# A minibinder for the exposed sheet of a glyoxalase-like protein

The binder covered a β-sheet face, its edge strand and the flanking loops of a glyoxalase-like domain-containing protein from Streptomyces. Small and nonpolar side chains lay across this surface, with charged ones around its rim. Nothing was tested in the laboratory: all structures and binding outcomes were computed.

Target sequence: MDLGVRAIDLAELRVWYDRLLAELEGTRFEVTWQPPVPNRPKQSACLGLDGPDRLGALMVWDSGEAQLQLADAAGGEVSDETLELTDERQLARSVARMKAWVVAGESTGSEESA

Starting binder, 64 residues: PNERKERRKKLFKEYMELKQKILIDMGPDAIPPSFTLKVDENVDEIISLIEELKEIYEAWKKNQ

In silico complex, binder last:
């Protein structure tokens, strides 16, 4: 869908970075941010999340393309998924998928004991 | 044990970050879909993919 300037506002992904950073402060999870690079035909950003056993990253272009990378070092799996995001709800869902993946790796044995 | 997991984690992170850098710098279509299918296989092939991605990125940087 062509709604003028861009399909996805990368500032919304930055909001998710800020939220995750605050939520996961003091845990074994590390949240990372790669800001848009100047002078590129398409602007992109990357939100990363590293857990003890699992890794995740979501790259988003302001045109709506996205790549979801998920890895499980404990199980020995890695995958990439190409996504098309058309609105903020789809963006939020993709962040939630990445978070759930990485957190589930940490929480399989210890989350219930806390 | 944990040593095997930590080696995988380091390799997967290296692979993921290199692919991120390529896609961010060169665009979302920079890596062919057939290359992506190799990523869905076992960890032993990740080392080969890392080397191929390094060659792609170095060639692009020389043409900047």
């Amino acid at each position: 869908m062509d709604l003028g300037v861009r399909a996805i506002d990368l500032a919304e992904l930055r909001v998710w970075y800020d939220r995750l950073l605050a939520e996961l402060e003091g845990t074994r999870f590390e949240v990372t941010w790669q800001p848009p690079v100047p002078n590129r035909p398409k602007q992109s950003a990357c939100l990363g999340l590293d857990g003890p056993d699992r890794l995740g990253a979501l790259m988003v272009w302001d045109s709506g393309e996205a790549q979801l990378q998920l890895a499980d070092a404990a199980g020995g799996e890695v995958s990439d998924e190409t996504l098309e995001l058309t609105d903020e709800r789809q963006l939020a869902r993709s962040v939630a998928r990445m978070k759930a993946w990485v957190v589930a790796g940490e929480s399989t044995g210890s989350e219930e004991s806390a | 044990p944990n040593e095997r997991k930590e080696r995988r984690k380091k390799l997967f992170k290296e692979y993921m970050e290199l692919k991120q850098k390529i896609l961010i710098d060169m665009g979302p279509d920079a890596i062919p879909p057939s290359f992506t299918l190799k990523v869905d296989e076992n960890v032993d092939e990740i080392i080969s993919l890392i080397e191929e991605l390094k060659e792609i990125y170095e060639a692009w940087k020389k043409n900047q």

The binder's first helix lay across the sheet. Its Lys5, Arg8 and Lys9 met the target loops around Asp53 and Ala73, while its Phe12, Met16, Gln20 and Leu23 faced the strands. A binder strand ran beside the target's edge, Gly76 to Thr82. Each variant was compared with the reference, the best design up to that point.

## Variant 1

Introduced into the starting binder, Gln20Trp was predicted to be neutral for binding. Glutamine had hydrogen-bonded to target Gln34 and Gln69 and touched Cys46 and Met59. Tryptophan kept the Gln69 bond and rested on Cys46 and Ala57, apparently an even trade, and was not kept.

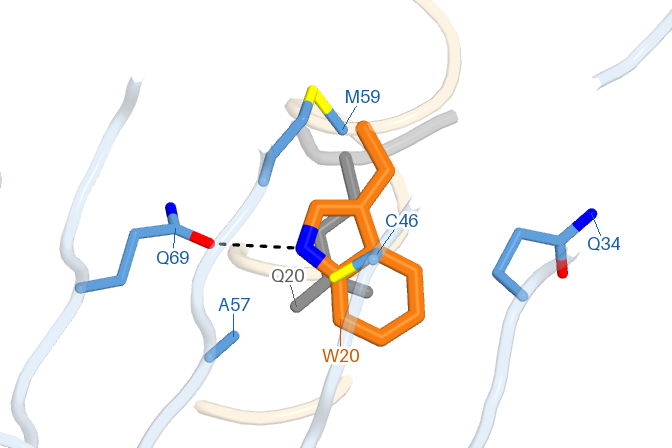
Gln20Trp near target Gln34, Cys46 and Gln69, with the old side chain gray, the new one orange and target residues blue. The close-ups each come from a single predicted structure, whose polar contacts are dashed; some don't hold up in repeat predictions, and the text doesn't count them.

## Variant 2

Phe12Met did essentially nothing to modelled binding. Methionine reached the same target residues as the ring, Ala71 to Ala73 and Gly76 to Val78, suggesting that a flexible nonpolar chain could also cover this patch. Phenylalanine stayed.

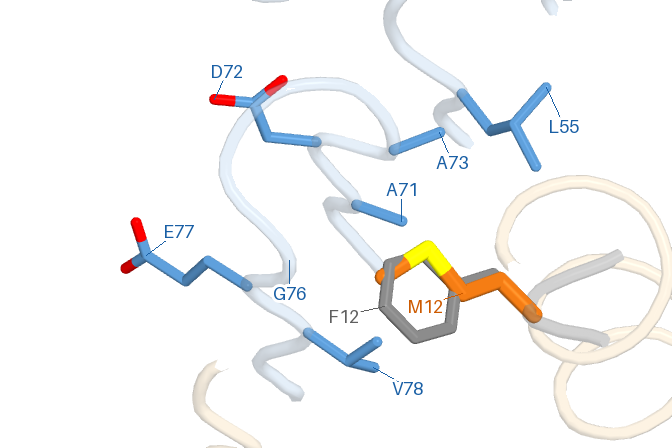
Phe12Met beside target Ala71, Ala73 and Val78.

## Variant 3

For predicted binding, Gln20Leu was beneficial. Leucine gave up the hydrogen bonds to target Gln34 and Gln69 and nestled against Gln34, Cys46 and Met59, while binder Lys13, Ile24 and Thr36 gained contacts. Nonpolar packing beside the two sulfur-containing side chains may have outweighed the lost bonds. This became the reference.

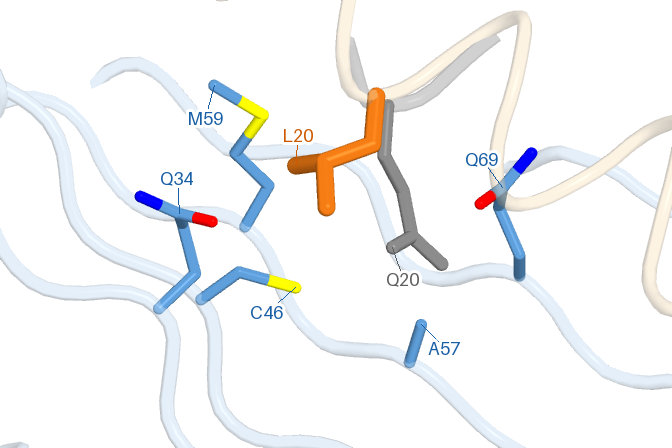
Gln20Leu among target Gln34, Cys46 and Met59.

## Variant 4

Carrying Arg8Met, Asp29Asn and Val39Leu, the modelled complex appeared far less stable than the reference. Methionine could not replace arginine's hydrogen bonds to the backbone of target Ala73 and Ala74. Binder position 39 exchanged its backbone bond to target Gly76 for contact with Val78. Those losses plausibly outweighed any relief from removing the negative charge near target Glu65, and the edits were dropped.

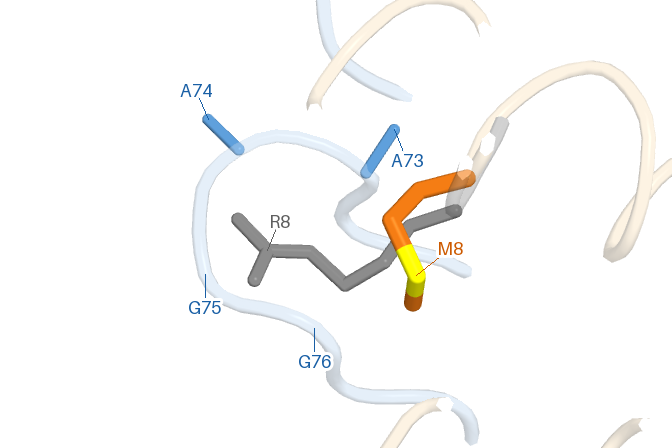
Arg8Met beside target Ala73 to Gly76.

## Variant 5

The Lys38Arg variant was predicted to associate about as readily as the reference. Lysine had formed a salt bridge with target Glu77, whereas arginine only grazed Gly76 and Glu77, so that bridge probably contributed little. Lysine was retained.

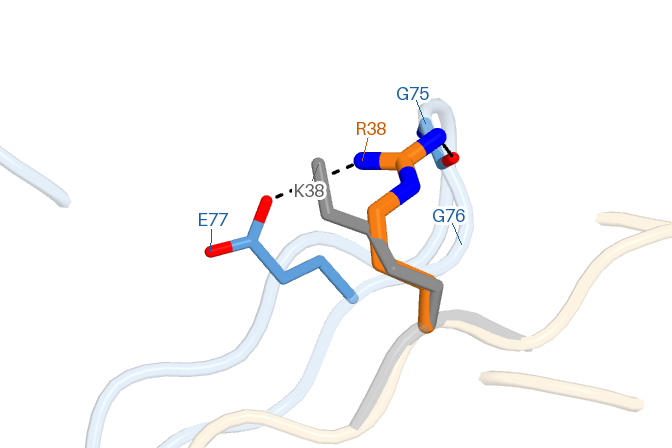
Lys38Arg near target Gly76 and Glu77.

## Variant 6

Together, Lys5Tyr, Lys9Leu and Ile46Trp were a large setback for predicted binding. The first two edits preserved packing but removed a salt bridge to target Asp53 and hydrogen bonds to the backbone of Gly51 and Pro52. The tryptophan, in the binder's second helix, found no lasting target contact. No single cause was isolated, and none of the edits was kept.

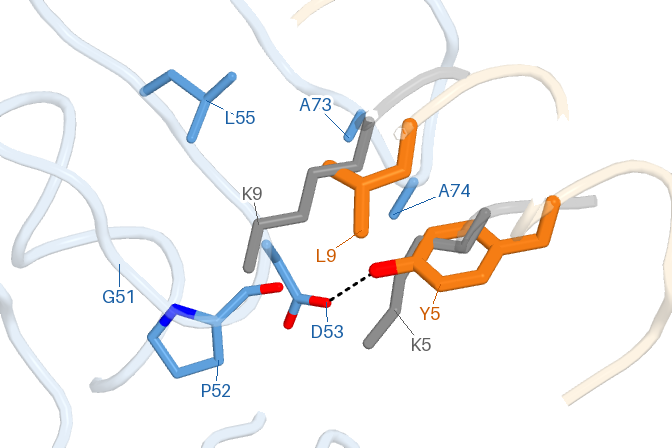
Lys9Leu and Lys5Tyr near target Gly51, Pro52 and Asp53.

## Variant 7

Lys5Glu, Lys19Thr, Ile24Thr and Ile31Leu improved computed binding, and all were carried forward. Binder Thr19 traded a salt bridge with target Asp80 for a hydrogen bond to Gln69. Binder Thr24 lost contact with target Met59 but bonded to Gln34, and binder Pro33 gained a backbone bond to target Thr82, extending the strand pairing.

These gains may have offset placing binder Glu5 near target Asp53, where like charges replaced a salt bridge. Binder position 31 made no stable target contact before or after.

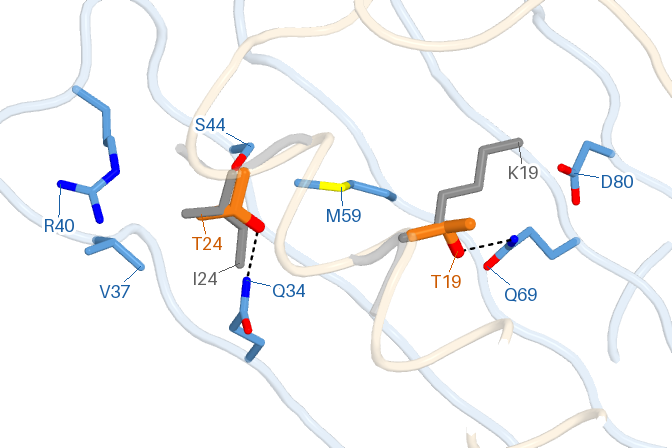
Ile24Thr and Lys19Thr with target Gln34, Val37, Gln69 and Asp80.

## Variant 8

As far as predicted binding went, Lys9Tyr, Phe12Met and Lys38Arg were detrimental and were discarded. Tyrosine kept the backbone bond to target Gly51 but lost the one to Pro52. Methionine preserved its patch, and arginine drew away from target Glu77. Those two edits had each been neutral in earlier references, which pointed to Lys9Tyr without proving it responsible.

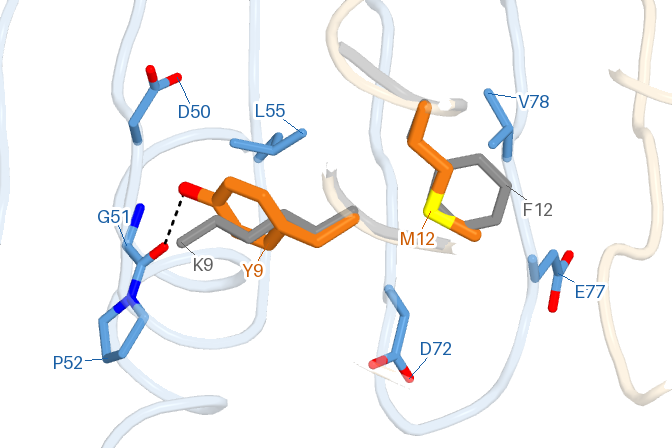
Phe12Met and Lys9Tyr near target Gly51, Pro52 and Val78.

## Variant 9

With Phe12Ser, Met16Glu and Leu37Phe, the computed complex appeared far less stable, and the reference stood. The binder could not be placed reliably, so its new contacts were unknown. Binder Phe12 and Met16 had covered the target around Ala71, Val78 and Leu55, a nonpolar surface likely to suit neither a small hydroxyl nor a carboxylate. Binder Leu37 had paired with the backbone of target Val78.

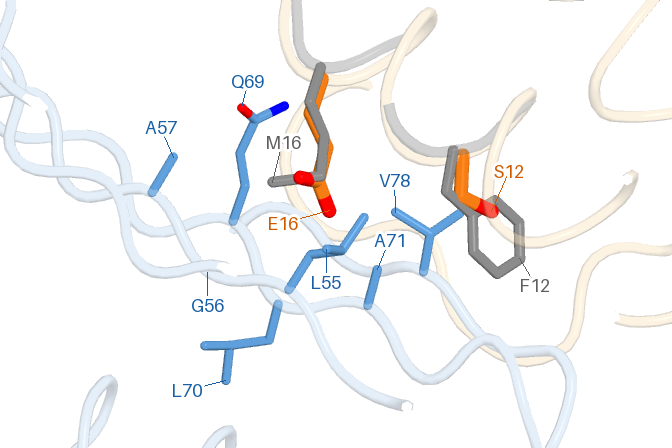
Phe12Ser and Met16Glu, laid onto the reference pose, near target Leu55, Ala71 and Val78.

## Variant 10

The variant with Lys9Asn, Phe12Lys, Thr36His and Ile46Tyr was predicted to associate far less readily and was set aside. No dependable binding arrangement emerged. Putting a charge on the patch that binder Phe12 had covered was one plausible cause, as was shortening binder Lys9, which had reached the backbone of target Gly51 and Pro52.

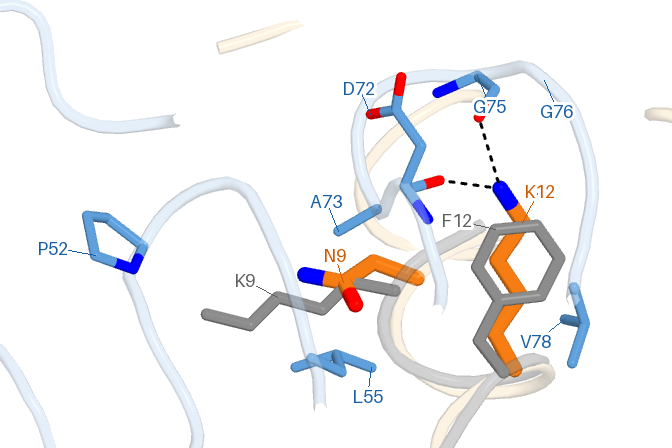
Phe12Lys and Lys9Asn with target Pro52, Leu55 and Ala73.

## Variant 11

Introducing Glu5Arg, Tyr15Ile, Leu23Asp and Ile46Leu was a severe setback for modelled binding. Arginine restored the salt bridge to target Asp53, but binder position 15 lost its hold on target Val78 and Asp80. Binder Leu23 had lain against target Met59, Trp61 and Gln67; aspartate lost Met59 and, despite bonding to Gln67, brought a like charge near Asp80. The restored bridge apparently could not compensate, and nothing was carried forward.

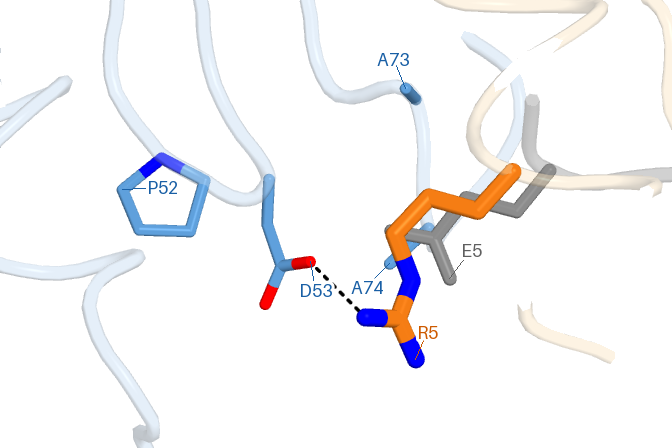
Glu5Arg beside target Asp53 and Ala73.

## Variant 12

Phe12Tyr, Tyr15Glu, Leu20Val and Leu23Pro sharply reduced predicted binding and were not kept. With no trustworthy model of the complex, only general chemistry offered reasons. Proline could have disrupted the binder's first helix, and glutamate could have repelled target Asp80, to which tyrosine had hydrogen-bonded.

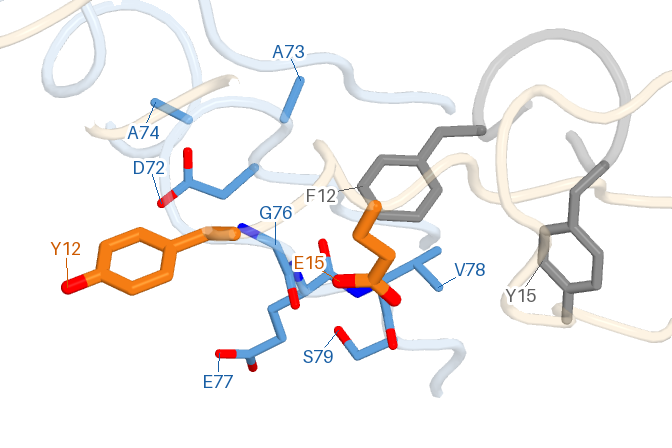
Phe12Tyr and Tyr15Glu, laid onto the reference pose, near target Ala73, Glu77 and Val78.

## Variant 13

For computed binding, Thr24Ile was neutral. This reversion surrendered the hydrogen bond to target Gln34 and restored packing across Gln34, Val37 and Met59. Threonine stayed, although the tie suggested it had not by itself driven the gain in variant 7.

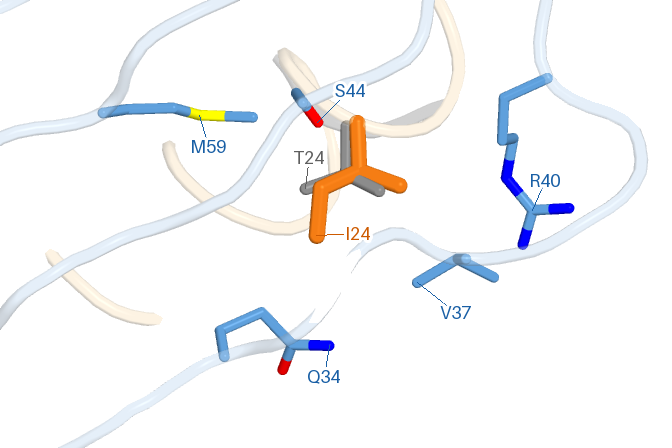
Thr24Ile among target Gln34, Val37 and Met59.

## Variant 14

Carrying Pro1Met, Leu20Asn and Ser34Asn, the modelled complex appeared more stable and became the reference. Binder Met1 reached target Asp53, where proline had made no lasting contact. Binder Asn20 lost target Cys46 but kept Met59 and hydrogen-bonded to Gln34, while binder Asn34 only brushed the target's edge strand. A short amide may have suited the partly polar site at position 20, but the credit could not be divided.

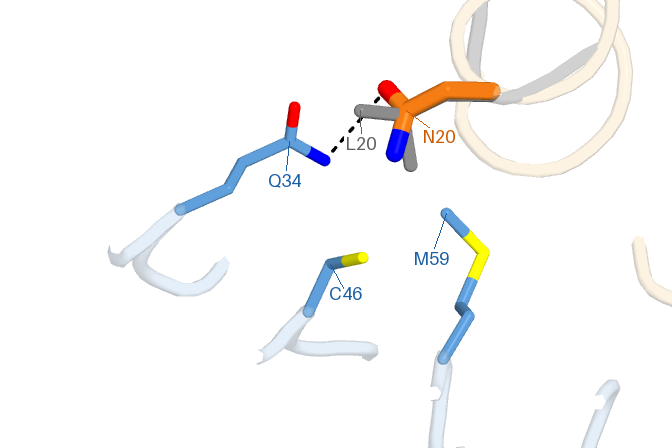
Leu20Asn among target Gln34, Cys46 and Met59.

## Variant 15

With Arg8Met, Pro28Ile and Val39Trp, the binder was expected to associate far less readily, so the reference was unchanged. Methionine again lost the backbone bonds to target Ala73 and Ala74, and isoleucine lost target Lys42. Bonds from binder Lys9 to target Pro52 and binder Pro33 to target Thr82 also disappeared. Tryptophan kept the backbone bond to target Gly76 and touched Val78. As in variant 4, binder positions 8 and 39 changed together, leaving both under suspicion.

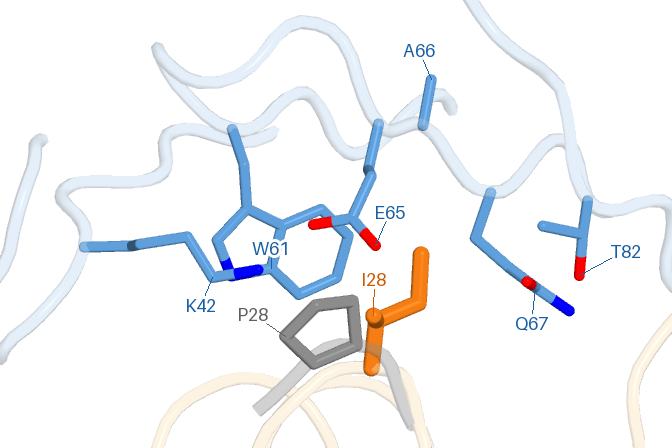
Pro28Ile near target Lys42, Trp61 and Glu65.

## Variant 16

In this binder, Asn34Tyr was a neutral change for predicted binding. Asparagine had skimmed target Asp80 to Thr82, and tyrosine leaned on Glu81. A ring against this charged rim seemed to add little, and it was not adopted.

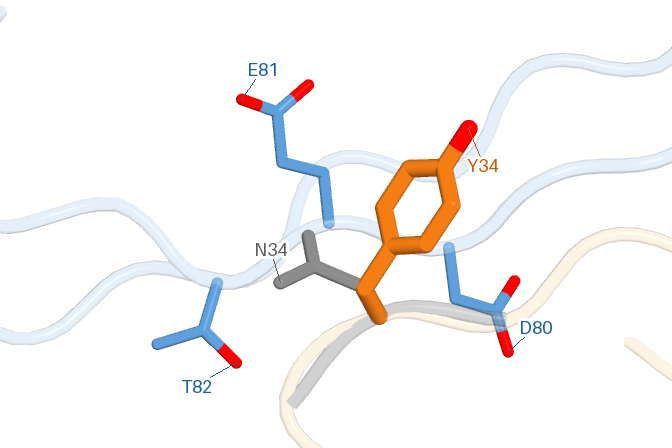
Asn34Tyr beside target Asp80, Glu81 and Thr82.

## Variant 17

Met16Phe, Asn20Gln and Leu37Lys reduced modelled binding and were dropped. Phenylalanine added contacts with target Leu70, Ala71 and Val78, and glutamine bonded to both Gln34 and Gln69. However, binder position 37 lost its backbone bond to target Val78, and binder Thr24 its bond to target Gln34. Disturbed strand pairing may have cost more than the wider packing returned.

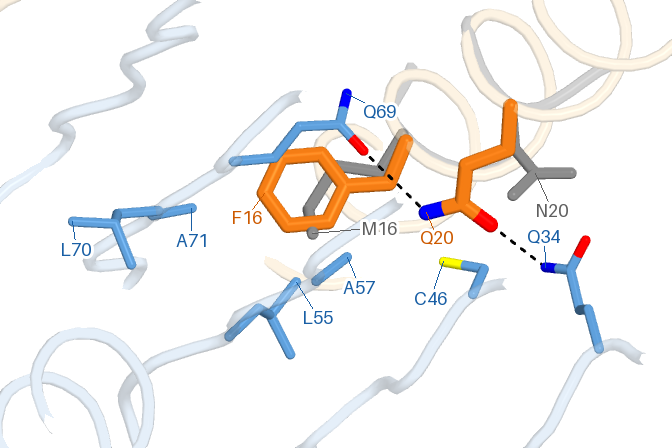
Met16Phe and Asn20Gln with target Gln34, Leu55, Gln69 and Ala71.

## Variant 18

In terms of predicted binding, Lys9Ala, Tyr15Phe, Leu37Ala and Lys38Arg were detrimental. Binder Ala9 could not bond to the backbone of target Gly51 and Pro52, and binder Phe15 lacked the hydroxyl that had engaged target Asp80. Neither edited strand residue held a target contact, and the backbone bond to target Val78 was again lost. Any of these losses could have contributed, and the reference stood.

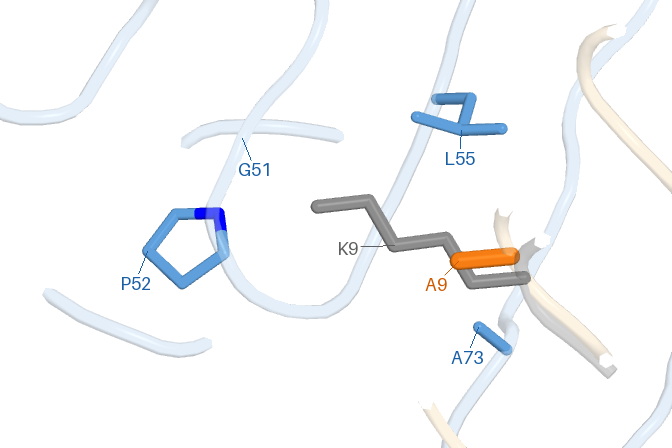
Lys9Ala near target Gly51, Pro52 and Leu55.

## Variant 19

Bearing Lys9Ile, Thr24Trp and Gly27Trp, the computed complex appeared far less stable and was not kept. Isoleucine lost the backbone bonds to target Gly51 and Pro52. Binder Trp24 spread over target Gln34, Ser44, Ala45 and Met59. Binder Trp27 met target Lys42 and Trp61, but binder Pro28 lost both, suggesting that the added bulk displaced existing packing.

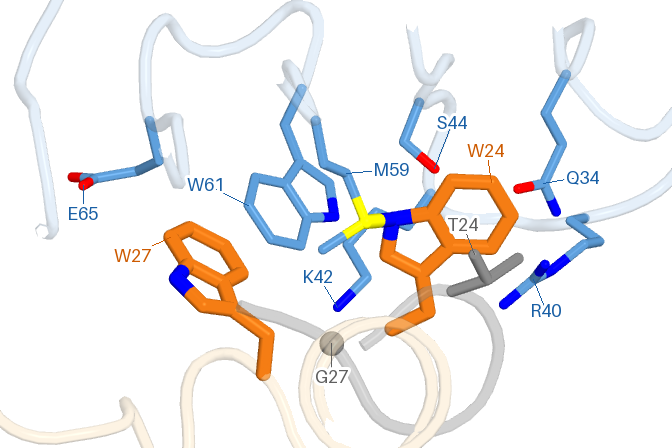
Thr24Trp and Gly27Trp near target Gln34, Lys42, Met59 and Trp61.

## The best design and what the target wanted

Variant 14 was the best overall, with far better predicted binding than the start. It carried Pro1Met, Lys5Glu, Lys19Thr, Gln20Asn (by way of leucine), Ile24Thr, Ile31Leu and Ser34Asn.

Final sequence: MNEREERRKKLFKEYMELTNKILTDMGPDALPPNFTLKVDENVDEIISLIEELKEIYEAWKKNQ

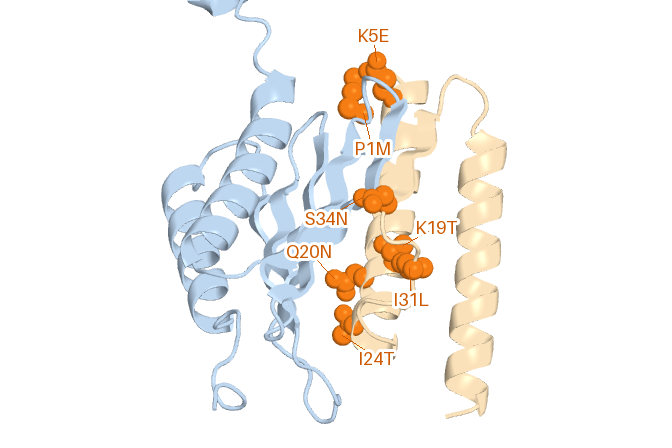
The whole final complex, with the target pale blue, the binder pale orange and side chains that differ from the start as orange spheres.

The predictions favored nonpolar side chains at binder positions 12, 16 and 23 against the sheet, with phenylalanine or methionine serving at 12. Around these they favored hydrogen-bond donors: binder Arg8 and Lys9 for the target's loop backbones, and binder Tyr15 for target Asp80. The best design also paired with the target's edge strand through the backbone of binder residues 33, 35, 37 and 39. Most of this evidence came from combined edits, so individual roles remained inferences.

Binder position 20 did well with leucine or, alongside other edits, asparagine, while positions 24, 34 and 38 each tolerated a single edit. Salt bridges from binder positions 5, 19 and 38 appeared dispensable. The predictions went against variants that put charge at 12, 16 or 23, removed Arg8 or Lys9, replaced Leu37 or Val39, placed proline within the first helix, or added bulk around Pro28. They favored keeping the nonpolar center covered and the hydrogen bonds to the target's backbone intact.